The target was a bacterial hydrogenase formation chaperone of the HypC/HybG/HupF family: MCLSIPSQVVELHAGQESVTVDTMGVKRKVSSHLMSEPLALGDYVLIHIGFVMNKIDKADALESLALYQEIVEKLEQEENVS

The starting binder was an antibody Fv: VH: QVQLQESGPGLVKPSETLSLTCTVSGFSISNAILHWVRQAPGKGLEWLGVIDSSGTTIYNTPFTSRLTISVDTSKNQFSLKLSSVTAADTAVYYCARERIFLLQHWGQGTLVTVSS VL: EIVLTQSPDFQSVTPKEKVTITCRASQSVGDDLHWYQQKPDQSPKLLIKHASTLQSGIPSRFSGSGSGTDFTLTINSLEAEDAATYYCQQTFDYPLTFGQGTKLEIK

Computed backbone of the complex, before any changes:
């Protein structure tokens, strides 16, 4: 996933180097093997498909998520109305 | 309007490589995530793998040694190659676009038959 | 790998009756279970996302419920056009997996 949509860590999978993230209400288990520092519940991260890339600041994450929600709704209208 | 269209040879001989292209339009490929799914005649849906626009892939476990999924953003194309095919690889092959983890838009599918 | 098991595999149904299809996951997928409809010679179409959210443009006679491992798709007054094969799919963990499908036919 080369998207910059922020995700929030909602579960840690001890011993598996993985976390569950929540992206706009959708959960997915992803690898944390590339992280040089531990993740904690509530952390905001950017993900690639299958793994966490890096942490991001909560305020920036929330701002981006609000923007992406608006963009997604607008794009769905445009993509479905032709 | 979002469109996905699979194309490629309809007949492939055993032991050869199956090659398909998914040509996309109506959305930005620069952030696209595309899946390949297949369906053998009379059977259910089988997920093959996913690629993002940077070329990062995840493949379903049985296919890791035979499957290559790639992307060419300049051509609005995604590609699938499956090597060493057998009759068990006969199926309708679909490409499908993911939005926020959901396979929301599907191509019409293309039948590939593996036969000597 | 998360295995999804649907029930029944096949059902012949009278129009206007209620239809219930179940999907059981081998481990919890939270709410990340989705339902697709596939008519003959067509690609799958998303019906229900996130266990219970109706996709835009889908008739209100379709509904979904459940969380964790046990999920249900309900068609609350079957119409002839609903004859199709229905698949559940989870997006929680790789590899993404589908149920084996439930074929509905009209009597």
């Amino acid at each position: 996933m080369c998207l910059s949509i922020p995700s929030q860590v909602v579960e840690l999978h001890a011993g598996q180097e993985s976390v569950t993230v929540d992206t706009m209400g959708v959960k997915r288990k992803v690898s944390s093997h590339l992280m040089s520092e531990p993740l904690a519940l509530g952390d905001y991260v950017l993900i690639h498909i299958g793994f966490v890339m890096n942490k991001i600041d909560k305020a920036d994450a929330l701002e981006s998520l609000a923007l992406y929600q608006e963009i997604v709704e607008k794009l769905e209208q445009e993509e479905n109305v032709s | 309007q979002v469109q996905l269209q699979e194309s490629g040879p309809g007949l492939v001989k055993p032991s050869e490589t199956l090659s398909l292209t998914c040509t996309v339009s109506g959305f930005s490929i620069s952030n696209a995530i595309l899946h390949w799914v297949r369906q053998a005649p009379g059977k259910g849906l089988e997920w093959l793998g996913v690629i993002d626009s940077s070329g990062t892939t995840i493949y379903n476990t049985p296919f890791t040694s035979r499957l290559t999924i790639s992307v060419d953003t300049s051509k609005n194309q995604f590609s699938l190659k499956l090597s060493s095919v057998t009759a068990a690889d006969t199926a309708v092959y679909y490409c499908a676009r993911e939005r926020i983890f959901l396979l929301q838009h599907w191509g019409q599918g293309t039948l590939v038959t593996v036969s000597s | 790998e998360i295995v999804l098991t649907q029930s029944p595999d096949f059902q012949s149904v009278t129009p206007k009756e209620k239809v219930t299809i179940t999907c059981r996951a081998s481990q919890s997928v939270g709410d990340d279970l989705h339902w697709y409809q596939q008519k003959p010679d067509q690609s799958p179409k998303l019906l229900i996302k996130h266990a219970s959210t109706l996709q835009s443009g889908i008739p209100s006679r379709f509904s979904g419920s459940g969380s964790g491992t046990d999920f249900t798709l309900t068609i609350n007054s079957l119409e002839a056009e609903d004859a199709a094969t229905y698949y559940c799919q989870q997006t929680f963990d790789y590899p993404l997996t589908f149920g084996q499908g439930t074929k509905l036919e009209i009597k």

The site had three main parts. A target strand carrying V26, K27, R28 and K29 met the light chain and CDR-H3, target H48 and I49 lay against CDR-H2, and a target helix bearing V72, L75 and E79 flanked CDR-H3. Numbering is sequential along each chain and follows no antibody scheme. All structures and shifts in binding came from a computational model judging predicted interfaces, and none was measured.

## Trial 1

Heavy-chain D52L was combined with light-chain D32W and D93A. These aspartates had, respectively, hydrogen-bonded to target H48, hydrogen-bonded to the backbone of target K27, and rested against target K29.

Predicted binding fell far below that of the starting design, which remained the working design. The variant could not be placed reliably, so its contacts were unknown. Lost hydrogen bonds and added bulk were both plausible causes.

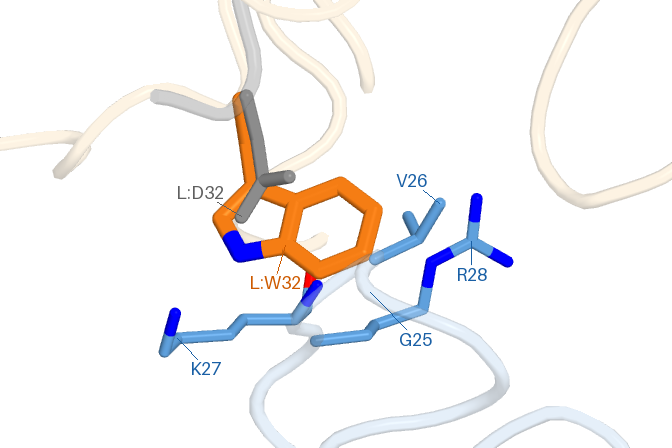
Light-chain D32W overlaid on the earlier pose near target G25 to R28, with the old side chain gray, the new one orange and target residues blue. Only one of the repeated predictions is pictured each time, with dashes for its possible hydrogen bonds; the discussion ignores those that don't recur across predictions.

## Trial 2

Heavy-chain Q104H and H105R changed residues that grazed the target helix, at E76 and at E79 and N80 respectively. Light-chain F92W enlarged a residue that lay against target T20, K27 and K29 and shared a backbone hydrogen bond with K29.

Predicted binding was essentially unchanged, and the changes were not kept. Heavy-chain H104 hydrogen-bonded to target E79, which R105 only brushed. Light-chain W92 added contact with target R28 but lost the backbone bond, and heavy-chain F101 lost its own to R28. Gains and losses may have cancelled.

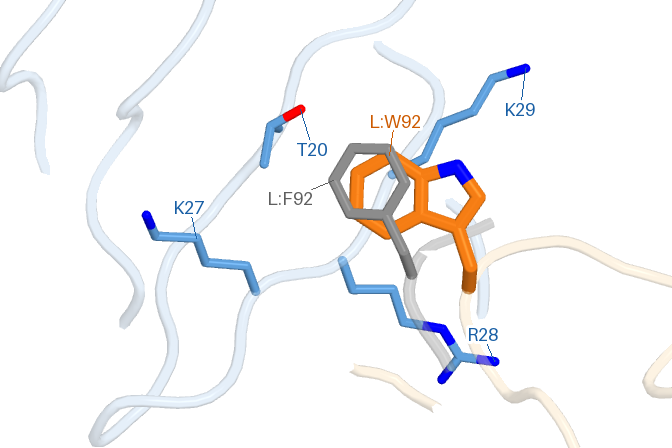
Light-chain F92W with target T20, K27, R28 and K29.

## Trial 3

Heavy-chain Q104H, near target E76, returned with light-chain D32W and L96N. D32 had bonded to the backbone of target K27, while L96 had no consistent target contact.

The variant came out far behind in the prediction, with no dependable pose. It shared D32W with trial 1, suggesting that tryptophan fitted poorly in this small polar spot, though L96N could also have disturbed the antibody's own packing.

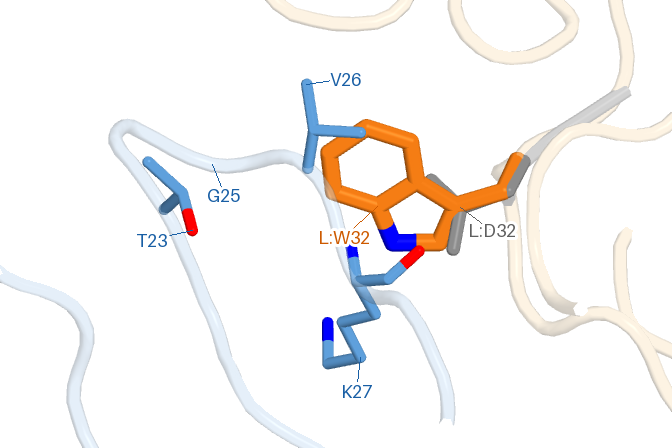
Light-chain D32W overlaid on the earlier pose, with target T23, G25, V26 and K27.

## Trial 4

Heavy-chain V50L, D52F and S53I all fell in CDR-H2. V50 had touched target I49, D52 had bonded to target H48, and S53 had no stable partner on the target.

Predicted binding was sharply reduced, and the binding mode became uncertain. Phenylalanine cannot replace a carboxylate's hydrogen bond to histidine, and the larger side chains may have crowded the loop.

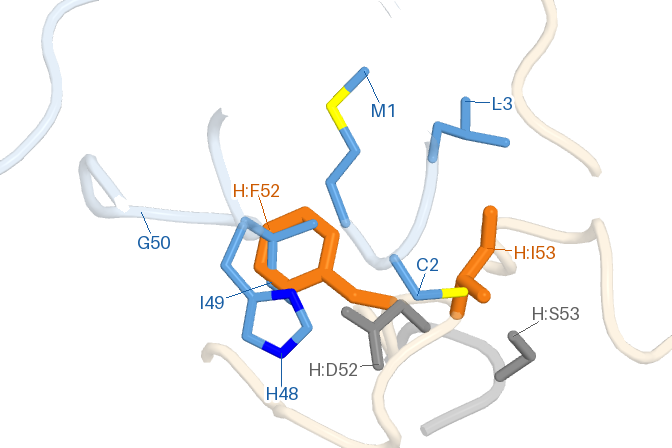
Heavy-chain D52F and S53I overlaid on the earlier pose, with target M1 to L3 and H48 to G50.

## Trial 5

Heavy-chain D52K reversed the charge facing target H48, and heavy-chain H105L replaced a residue in glancing contact with target E79 and N80.

This pair finished well behind in the prediction and gave no trustworthy pose. Since H105 had been peripheral, D52K was the likelier cause: lysine is long and, when charged, cannot accept a hydrogen bond.

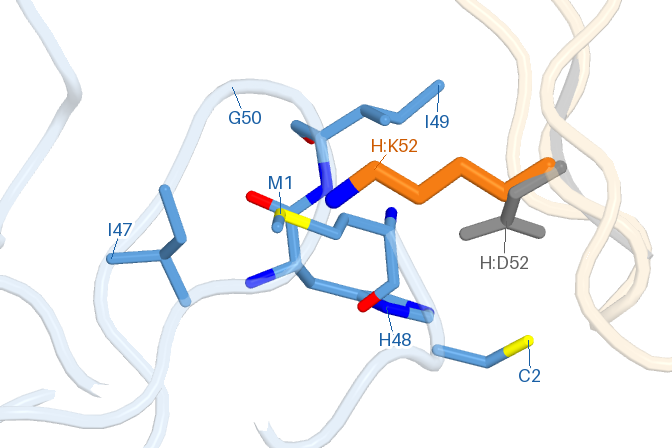
Heavy-chain D52K overlaid on the earlier pose, with target M1, C2 and I47 to G50.

## Trial 6

Heavy-chain D52L, S53T and T56M came next. D52 had been the partner of target H48, T56 had leaned on target I49, and S53 had made no lasting contact.

The result was a large drop in predicted binding, with the interface unresolved. Any extra hydrophobic surface near target I49 apparently could not make up for the lost aspartate.

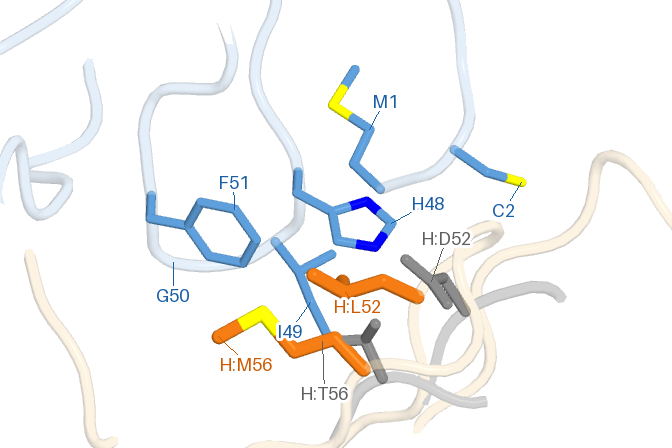
Heavy-chain T56M and D52L overlaid on the earlier pose, with target M1, C2 and H48 to F51.

## Trial 7

Heavy-chain D52M and I100M were joined by light-chain F92W. The original residues had contacted target H48, target M24 and V72, and the target strand around K27, respectively.

Predicted binding was greatly reduced, and no clear pose emerged. F92W had been tolerated in trial 2, so suspicion fell on the methionines, especially the one replacing D52.

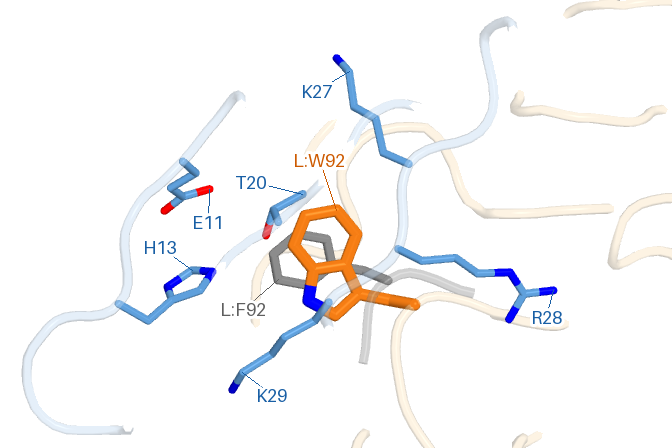
Light-chain F92W with target E11, H13, T20 and K27 to K29.

## Trial 8

Heavy-chain V50L, D52Y and S53L revisited the residues touching target I49 and H48, along with the unengaged serine beside them.

The prediction put this variant far behind and left its placement in doubt. Tyrosine can hydrogen-bond, but its hydroxyl sits much farther out than an aspartate's oxygens, probably too far to serve target H48.

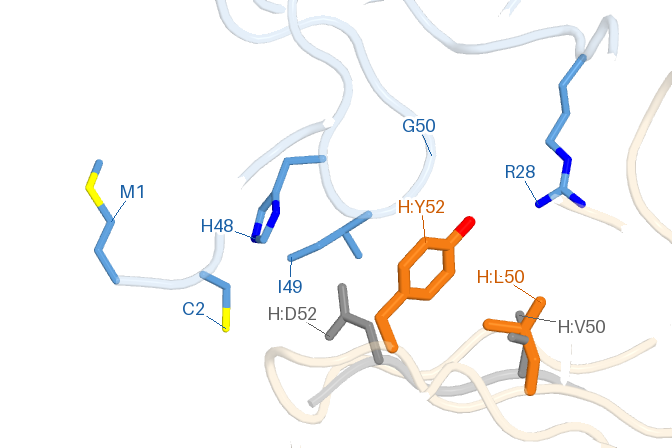
Heavy-chain D52Y and V50L with target M1, C2, R28 and H48 to G50.

## Trial 9

Heavy-chain D52Y and I58L altered contacts with target H48 and I49. Light-chain Y94H replaced a tyrosine that both lay against target R28 and hydrogen-bonded to it.

Predicted binding dropped steeply, with no reliable contacts to inspect. Polar contacts to two parts of the site may have been weakened at once.

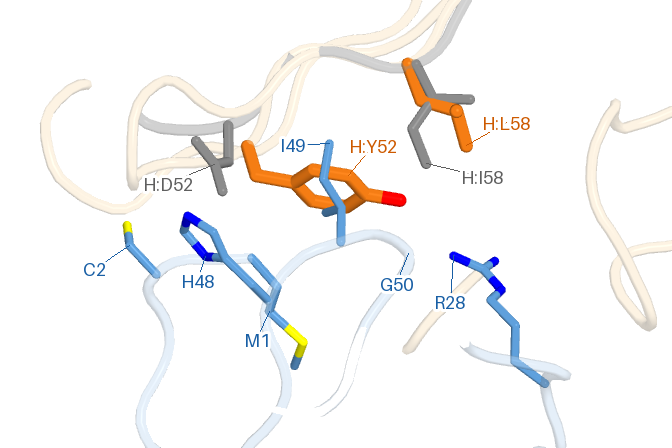
Heavy-chain D52Y and I58L overlaid on the earlier pose, with target R28 and H48 to G50.

## Trial 10

Heavy-chain G26R and N31Y changed CDR-H1, where G26 had skimmed target E79 and N31 had touched target L3. Light-chain F92Q removed the ring lying on target T20, K27 and K29.

These changes came out far behind in the prediction, without a settled pose. Glutamine probably covered the lysines' hydrocarbon stems less well than a ring, although replacing glycine could also have strained CDR-H1.

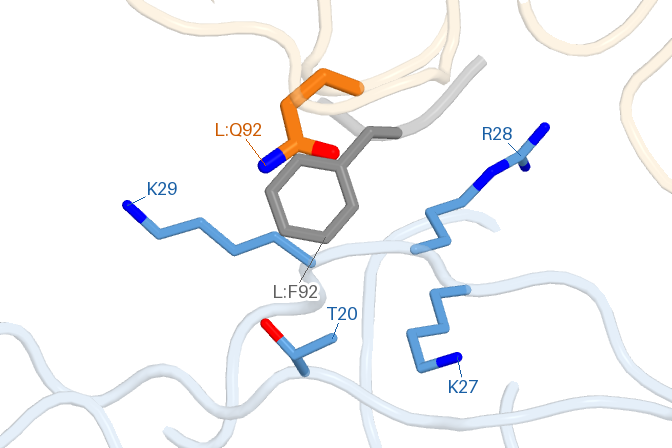
Light-chain F92Q with target T20, K27, R28 and K29.

## Trial 11

Heavy-chain E98M and F101Q accompanied light-chain H50W. E98 had formed a salt bridge with target R28, F101 had nestled among target T23, V26, R28 and I47, and H50 had touched target V26.

Predicted binding was much reduced, and the complex could not be modelled with confidence. Removing both a countercharge and an aromatic neighbour from target R28 was a plausible cause.

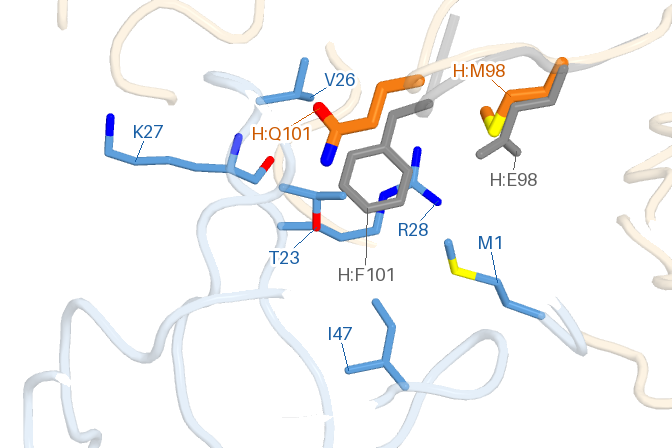
Heavy-chain F101Q and E98M overlaid on the earlier pose, with target T23, V26, R28 and I47.

## Trial 12

Heavy-chain F101L and light-chain F92D replaced two rings, the first against target T23, V26, R28 and I47, the second against target T20, K27 and K29.

The variant trailed far behind in the prediction and had no convincing pose. An aspartate near lysines looks attractive, but this surface may have needed broad aromatic packing more than charge.

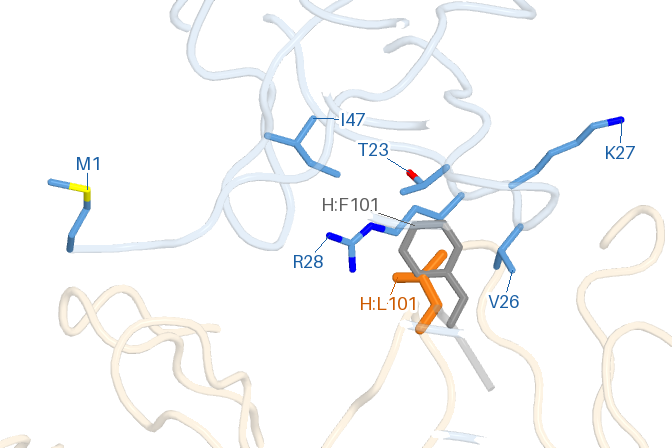
Heavy-chain F101L with target T23, V26, R28 and I47.

## Trial 13

Heavy-chain I100F and Q104Y were combined with light-chain D32N. I100 had sat against target M24 and V72, Q104 had grazed target E76, and D32 had bonded to the backbone of target K27.

Predicted binding improved, and this became the working design. The pose shifted: heavy-chain F100 met target V72 and L75, and heavy-chain I58 moved from target I49 to F51. Light-chain N32 kept the backbone bond, which needs no charge, while heavy-chain Y104 found no steady partner. The larger ring at 100 may have suited the helix's hydrophobic face, but no change was tested alone.

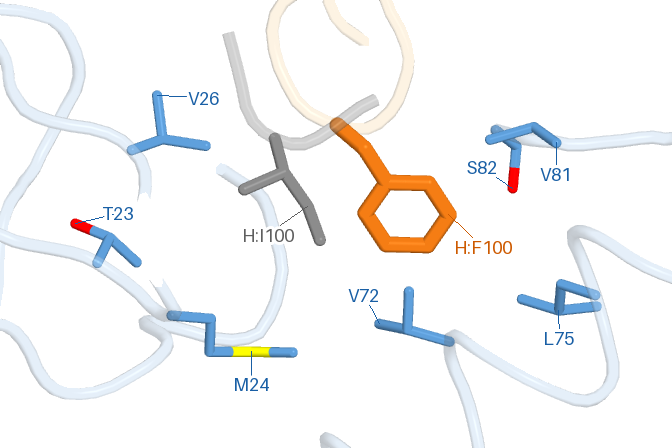
Heavy-chain I100F with target T23, M24, V26, V72 and L75.

## Trial 14

Heavy-chain R99I was paired with light-chain D93E. R99, originally salt-bridged to target E79, now only rested on target L75, and D93 touched target K29.

The pair came out far ahead in the prediction and was carried into the working design. Heavy-chain I99 kept the L75 contact, and light-chain E93 gained a salt bridge to K29. Heavy-chain F100 traded target L75 for T23 and M24, and heavy-chain I58 regained target I49. Isoleucine probably suited a leucine neighbour better, and glutamate's extra carbon likely brought its charge within reach, though their shares could not be separated.

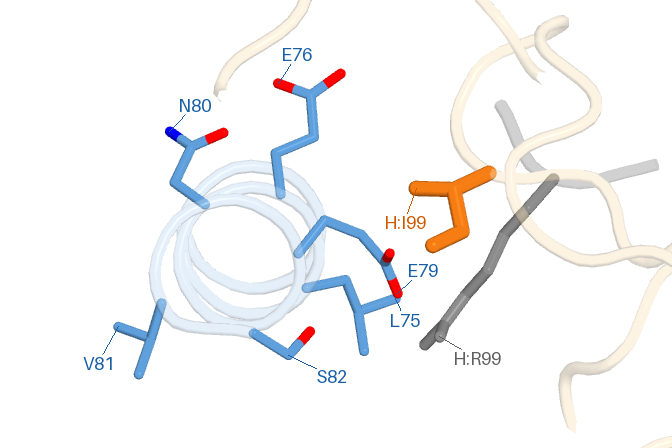
Heavy-chain R99I with target L75, E76, E79 and N80.

## Trial 15

Heavy-chain I33M and H105Y followed. I33 had pressed against target I49, and H105 by now both touched target E79 and hydrogen-bonded to it.

Predicted binding was reduced, so the working design stood. Heavy-chain M33 still reached I49, and Y105 touched E79 without the hydrogen bond. Light-chain E93 also lost its packing against target K29. The missing bond or methionine's greater flexibility could have accounted for the decline.

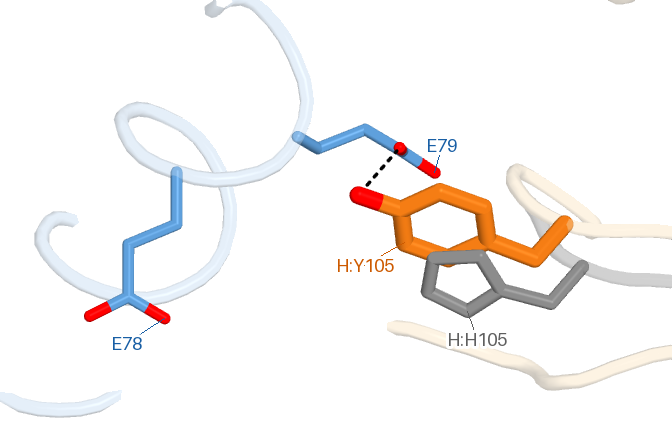
Heavy-chain H105Y with target E78 and E79.

## What the target wants

The best design came from trial 14 and was far ahead of the start in predicted binding. It carried heavy-chain R99I, I100F and Q104Y with light-chain D32N and D93E: VH: QVQLQESGPGLVKPSETLSLTCTVSGFSISNAILHWVRQAPGKGLEWLGVIDSSGTTIYNTPFTSRLTISVDTSKNQFSLKLSSVTAADTAVYYCAREIFFLLYHWGQGTLVTVSS VL: EIVLTQSPDFQSVTPKEKVTITCRASQSVGDNLHWYQQKPDQSPKLLIKHASTLQSGIPSRFSGSGSGTDFTLTINSLEAEDAATYYCQQTFEYPLTFGQGTKLEIK

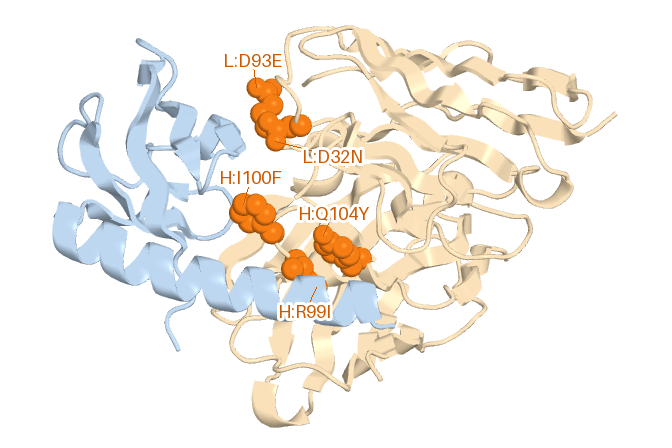
The final complex, with the target pale blue, the binder pale orange and side chains that differ from the start as orange spheres.

Along the target strand, the predictions favored aromatic packing bordered by polar contacts. Heavy-chain F100 and F101 covered target T23 and V26, with F100 extending to Y68 and V72, and light-chain F92 lay along target K27 to K29. Beside them, compact light-chain N32 bonded to the backbone of target K27, and light-chain E93 paired with target K29.

Elsewhere they favored aspartate at heavy-chain 52 facing target H48, with heavy-chain I33, T56 and I58 and light-chain Y94 around target I49. On the helix, hydrophobic heavy-chain I99 met target L75, while heavy-chain Y104 and H105 hydrogen-bonded to target E76 and E79 in the final model.

The predictions disfavored every variant that put a larger residue at heavy-chain 52, placed tryptophan at light-chain 32, or removed the ring from heavy-chain 101 or light-chain 92. Those changes always came with others, so the case for avoiding them rests on repetition, and it is strongest for heavy-chain D52.